Side-chain swaps in a minibinder against a Verrucomicrobiota four helix bundle protein

The starting design is a helical minibinder of 75 residues, and it has no reliably defined position on its target, a four helix bundle protein from Verrucomicrobiota.

Target sequence: MPFSHEKLIVYQKSIHFVGWTKELLDSLPSGSYNIRNQFERASMSIPLNIAEGNGKFSDKDRCRFFQVAHGSALECAACLDVLVAQKYKEADQVKSGKDLLTEIVNLIYGLLKRFDSFLVSEEQNSYGYEEGDYEED

Starting design: MSDEEIIKQVVKGFSFLLYYAKEEAPELLEAVKKKMRESMKKEVKGLSDEEIEEIGDKLLEKELKKIEKEKKENE

The predicted pose of the binder on its target:
């Protein structure tokens, strides 16, 4: 019951985010097509991977797809930062999208913690290696 | 697990997304359907692509009607 409710909320918010991005992307000049294409792909990846994970029988498979959705949401936040840094948008034009992405990331993280947080990394990874990560051992 | 059961589970996973897309982002409907079909074809090995799509479309129609009916009854 609580799990199902949270999945519904993250679906609604991820779809709302993609709808929000349409207006933002349509206003970009033609010289921005690389960042536009990257952002479009990343934004669509969020809801599609949540839906694909929801369609799996095993929790391990669900977590794998939810991890992709989580990474895609972070990529979208980075794309919005790039749009501002490159002067295509002002910070206030992307703020509502970044706020929505924060909610989406938190909801996906909550879903992942319920299944197998060992396979999940929030940013730097809560279960990362100790100091000296990425040794060549 | 049978090929048909796999298709049914994938359809159930995408059905709410398609329902909400109609309300907020109808331009996404074809992309979501395409992804649903790709997911089914990746998991199902005993049926042709055409058979997978036909079964999936029928099951999706049933799921969307069920969601629509429940929403109307709860209004």

All structures and binding effects here are computed and would need testing in the lab. Swaps are always in the binder, and each round is compared with the parent, the best design up to that point.

Round 1. When introduced into the starting design, F16T+A21P is predicted to impair binding. Neither version settles on the target, so contacts cannot explain the result, though proline may disrupt the binder's first helix.

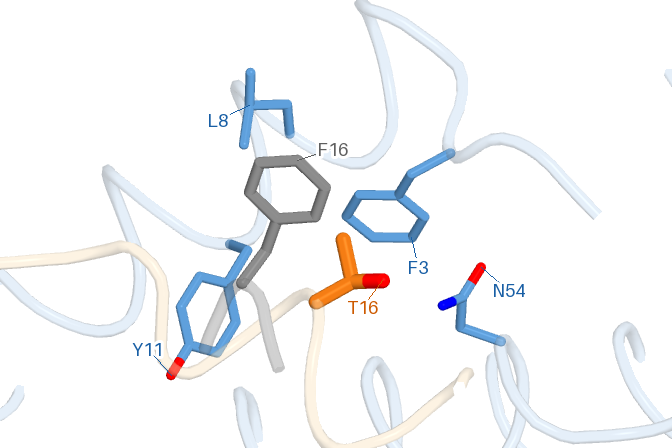
F16T near target F3, L8, Y11 and N54, with the old side chain gray, the new one orange and target residues blue. Here and below, any dashes link polar atoms that lie close in one sampled model; a bond that most other predictions lack is treated as absent in the text.

Round 2. The G13H+E24R variant shows reduced predicted binding. It adds a ring and reverses a charge on helix 1, but its placement stays uncertain and the cause is unclear.

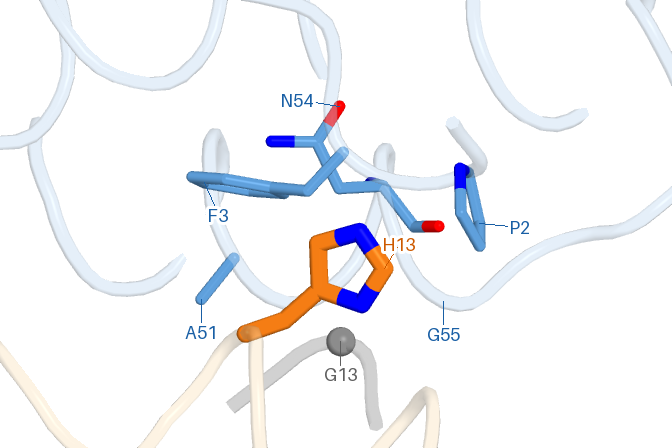
G13H with target F3, A51, N54 and G55.

Round 3. The Q9E+G13D variant is expected to bind worse. Both swaps add negative charge to helix 1, though there is no defined interface against which to judge that chemistry.

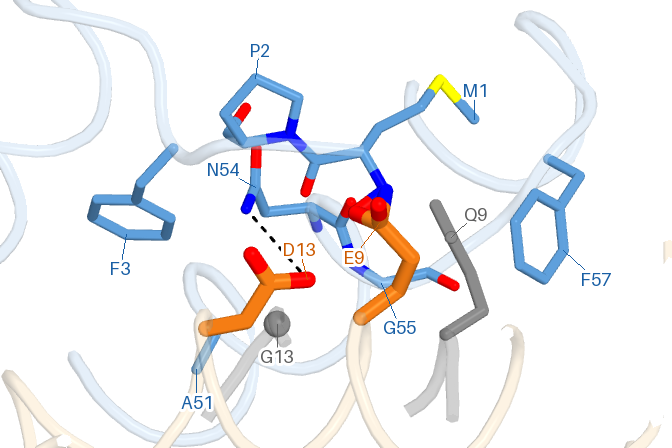
Q9E+G13D with target F3, A51, N54, G55 and F57.

Round 4. With F14Y+F16G in place, the modelled binder plausibly binds worse. Helix 1 gains a hydroxyl and loses a ring, and the binder still finds no clear site.

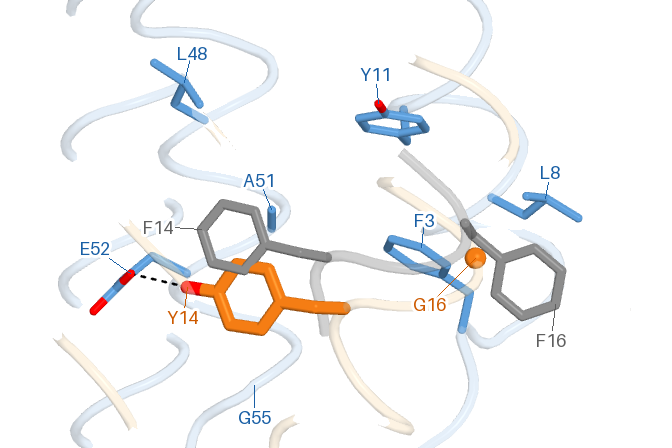
F14Y+F16G with target F3, L8, Y11, A51 and E52.

Round 5. The computed effect of F14N+L17A on binding is a reduction. Losing two hydrophobic side chains may leave less surface to bury, but no dependable contacts back this up. The starting design remains the parent.

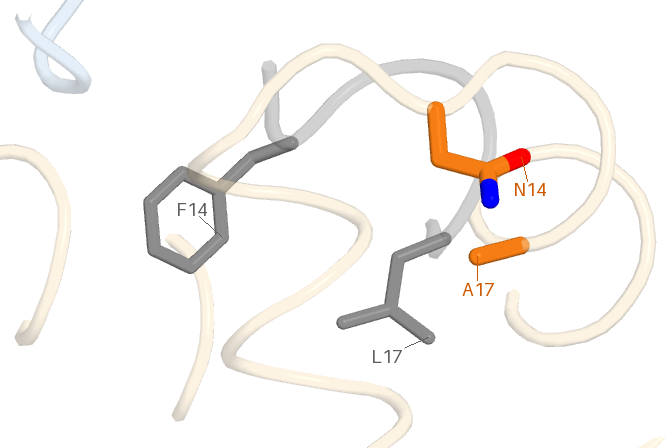
F14N+L17A, with the old binder laid onto the new pose and no target residue near enough to draw.

Round 6. Once A25Q+E27G+K71M is made, the predicted interaction is greatly strengthened. The binder now takes up a definite position. Its Q25, in the loop after helix 1, rests against target I15 and G19, perhaps reaching where alanine could not. Binder G27 makes no consistent contact, and M71 on helix 3 only grazes target L8. No single swap can be credited, and all three pass into the new parent.

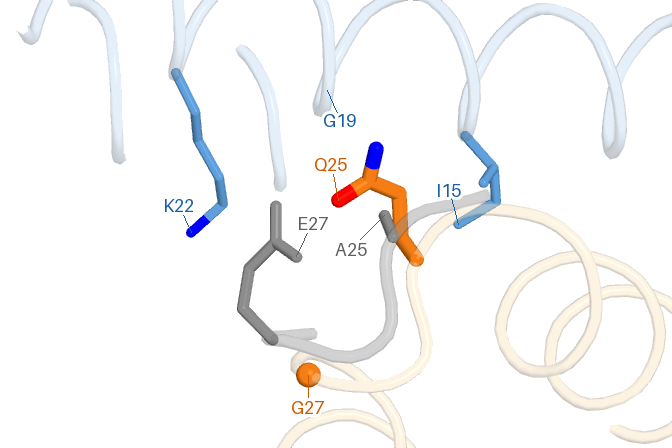
A25Q+E27G with target I15, G19 and K22.

Round 7. Introducing M1I+Y20F improves predicted binding. Binder I1 lies against target F57, as methionine did. Binder F20 keeps the tyrosine's contacts with target Y11, Q12 and I15 and adds L8, so this largely nonpolar patch may prefer a ring without a hydroxyl, although the swap is not tested alone. Binder Q9 loses a hydrogen bond to the backbone of target N54. Both swaps are carried forward.

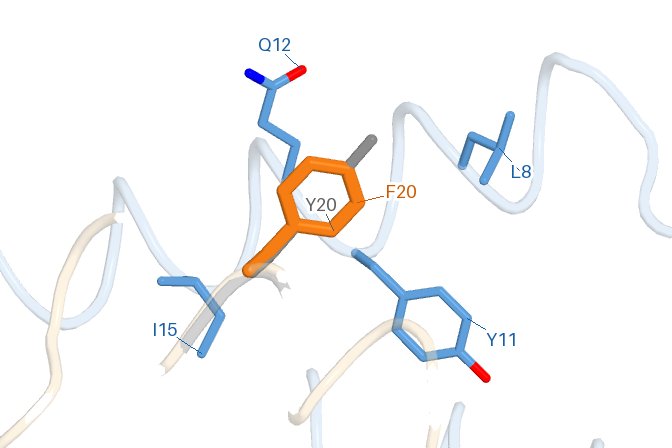
Y20F with target L8, Y11, Q12 and I15.

Round 8. The E5D+Q25S variant shows reduced computed binding. Either acid at binder position 5 only brushes target F57. Binder S25 gives up the glutamine's hold on target I15 and G19, probably because it is too short. Binder E24 and L28 gain contact with target I15, apparently without making up the loss.

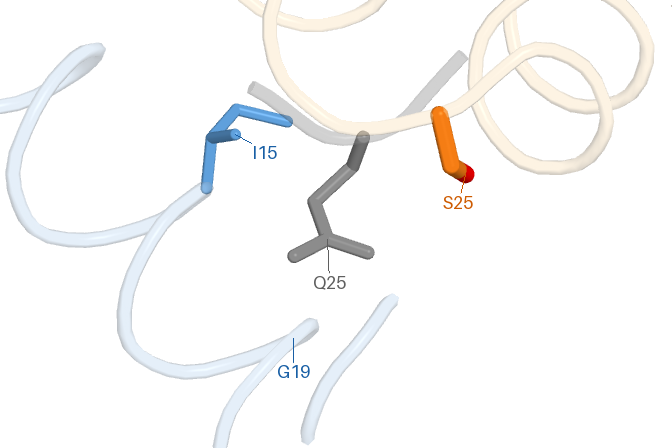
Q25S with target I15 and G19.

Round 9. The K12R+A21L variant is predicted to bind worse. Binder position 12 has no lasting target contact before or after. Binder L21 presses on target I15, which alanine hardly reached, and binder E24 gains contact there too. However, binder Q25 loses target I15 and G19, and binder L28 loses target V18, suggesting that the larger leucine displaces useful neighbours.

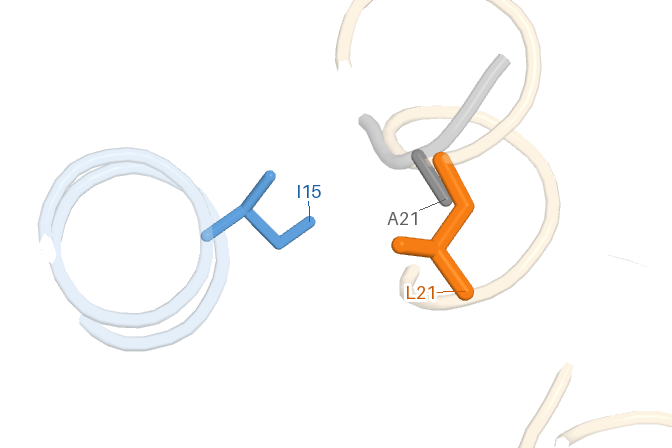
A21L with target I15.

Round 10. With F16R+V32I in place, the modelled binder plausibly binds about the same. Binder R16 covers target F3, L8 and Y11 as phenylalanine did, perhaps using its long aliphatic stem, and binder I32 keeps the valine's contact with target L48. A ring at position 16 seems dispensable. The parent is unchanged.

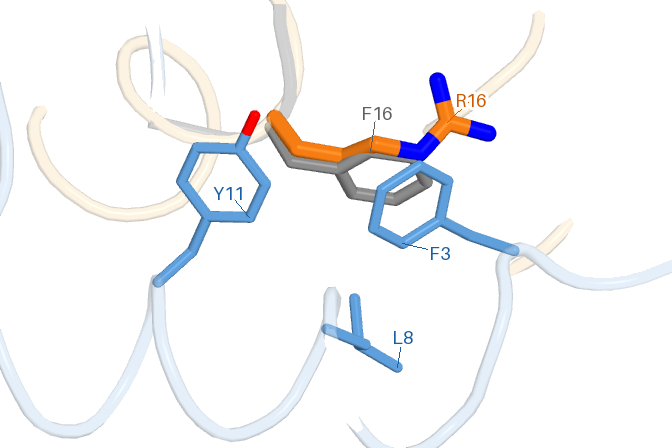
F16R with target F3, L8 and Y11, the old binder laid onto the new pose.

Round 11. The predicted effect of F20D+A21F+E24Q on binding is a large reduction. The binder no longer docks in a defined way. In the parent, F20 sits on target L8, Y11, Q12 and I15, while binder A21 and E24 touch the target only lightly. Putting a charge on that patch is a likely cost, as is crowding at position 21.

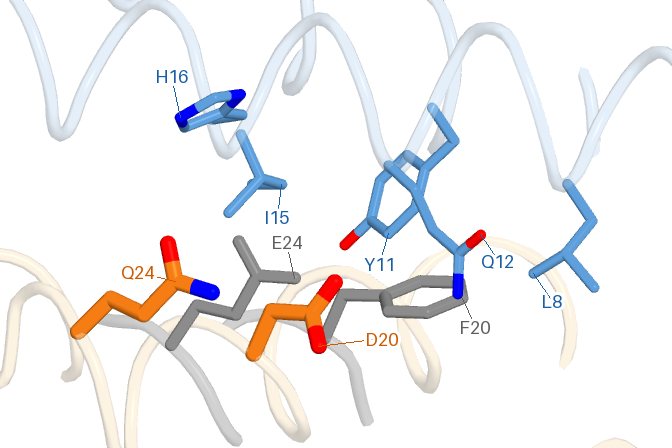
F20D+E24Q with target L8, Y11, Q12, I15 and H16.

Round 12. Once F16M+A21K+Q25M is made, the computed interaction is severely undermined. The binder's placement becomes uncertain. Since position 16 tolerates arginine in round 10, suspicion falls more on the long, charged lysine beside target I15 and on losing the glutamine that met target I15 and G19.

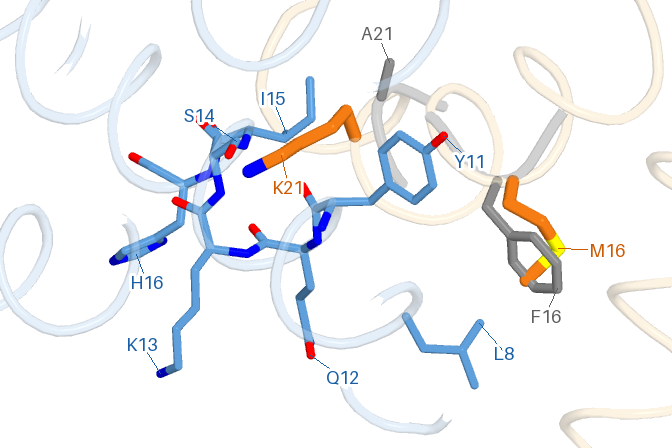
F16M+A21K with target L8, Y11, Q12 and I15, the variant laid onto the parent's pose.

Round 13. When introduced into the current parent, F14Y+F16G improves predicted binding. Binder Y14 keeps the ring against target A51 and E52 and adds a hydrogen bond to E52, whose carboxylate is a natural partner for a hydroxyl. Binder G16 loses target F3 and only skims L8 and Y11. The new bond may outweigh that lost packing, but the swaps are not separated. The same pair loses in round 4, which suggests that its value depends on an already seated binder. Both swaps join the parent.

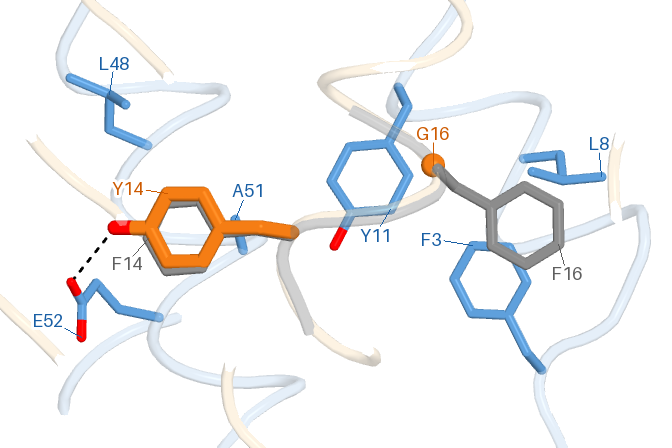
F14Y+F16G with target F3, L8, Y11, L48, A51 and E52.

Round 14. The L17Y+Q25V+E43W variant shows sharply reduced predicted binding. It has no settled position, and three contact points change together. In the parent, L17 nestles among target Y11, I15, P47 and L48, binder Q25 meets target I15 and G19, and binder E43 forms a salt bridge with target K56. Tyrosine may be too large for the leucine's site, and tryptophan cannot supply the glutamate's charge.

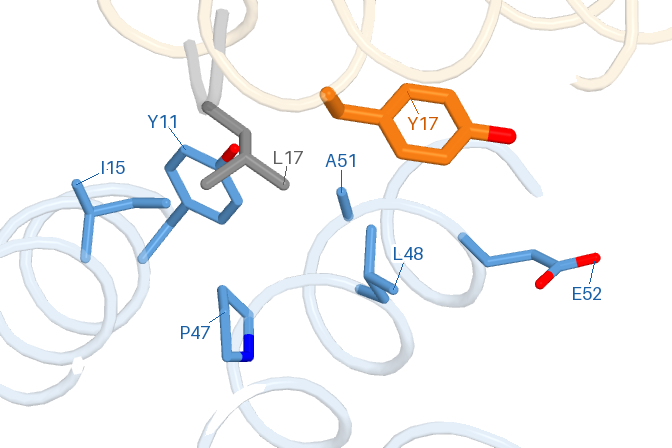
L17Y with target Y11, I15, P47 and L48.

Round 15. The Y14F+L17Q variant is expected to bind far worse. No reliable interface remains. Phenylalanine cannot hydrogen bond to target E52, but earlier parents dock with F14, so the likelier cause is a polar glutamine in the leucine's hydrophobic site.

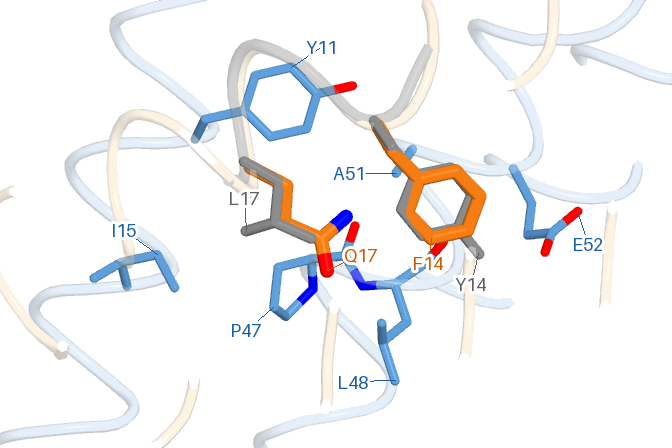
Y14F+L17Q with target Y11, I15, P47, L48 and E52, the variant laid onto the parent's pose.

Round 16. With G13S+A21F in place, the modelled binder plausibly binds far worse. It loses its defined seat. In the parent, the G13 backbone hydrogen bonds to target Y11, and binder A21 just reaches target I15. Added bulk at either position could hold helix 1 away from the target.

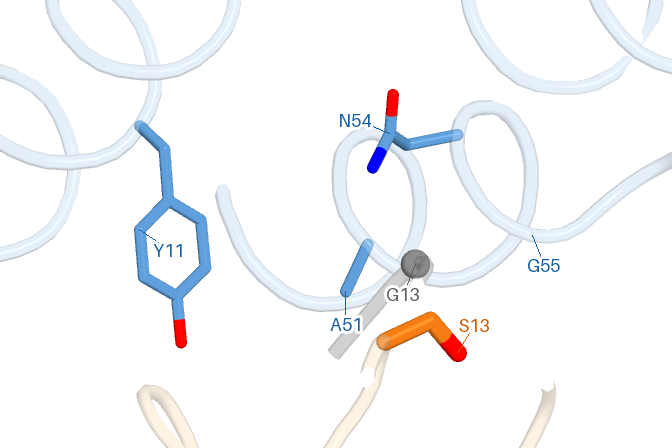
G13S with target Y11, A51, N54 and G55.

Round 17. The computed effect of Q25D+K35V on binding is a large reduction. The binder sits differently: its position 25 trades target I15 and G19 for a hydrogen bond to target N34, and its position 35 moves from target L48 to D81 and V82. The shorter side chains may fail to support the parent's arrangement.

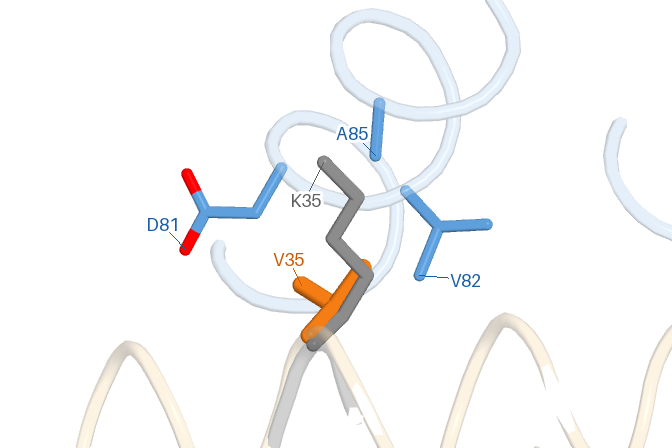
K35V with target D81, V82 and A85, the old binder laid onto the new pose.

The best design comes from round 13 and carries M1I+F14Y+F16G+Y20F+A25Q+E27G+K71M. It has a confidently modelled interface and is predicted to bind far better than the start.

Final design: ISDEEIIKQVVKGYSGLLYFAKEEQPGLLEAVKKKMRESMKKEVKGLSDEEIEEIGDKLLEKELKKIEKEMKENE

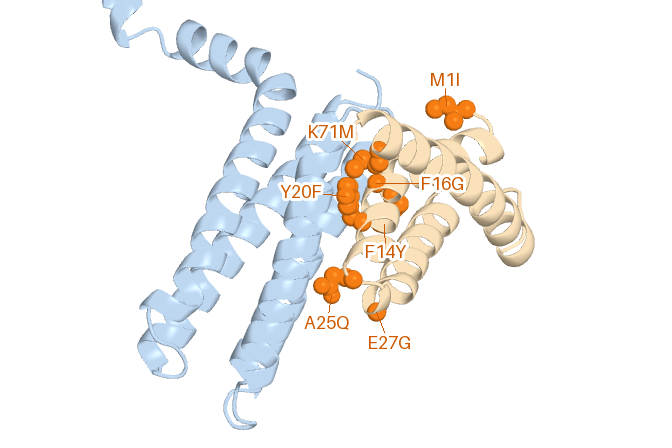
The whole final complex, with the target pale blue, the binder pale orange and side chains that differ from the start as orange spheres.

The predictions favor a hydrophobic centre on binder helix 1, with leucine at 17 against target Y11, I15, P47 and L48, and phenylalanine at 20 against target L8, Y11, Q12 and I15. Beside it, they favor tyrosine at binder 14 to bond with target E52, glutamine at binder 25 to reach target I15 and G19, and small residues at binder 13 and 21, namely glycine and alanine. Binder position 16 can do without its ring once the binder is seated.

Several contacts, none tested alone, complete the modelled interface. Binder I1 and Q9 lie on target F57, binder L28 on target V18 and M44, and binder K35 on target L48. Binder E24 and S39 hydrogen bond to target Q12 and E52 respectively, and binder E43 pairs with target K56.

The predictions disfavor larger residues at binder 13 or 21, small, polar or bulky replacements for L17, an acid at 20, and replacing Q25. Every round combines swaps, so these preferences are inferred from patterns across rounds.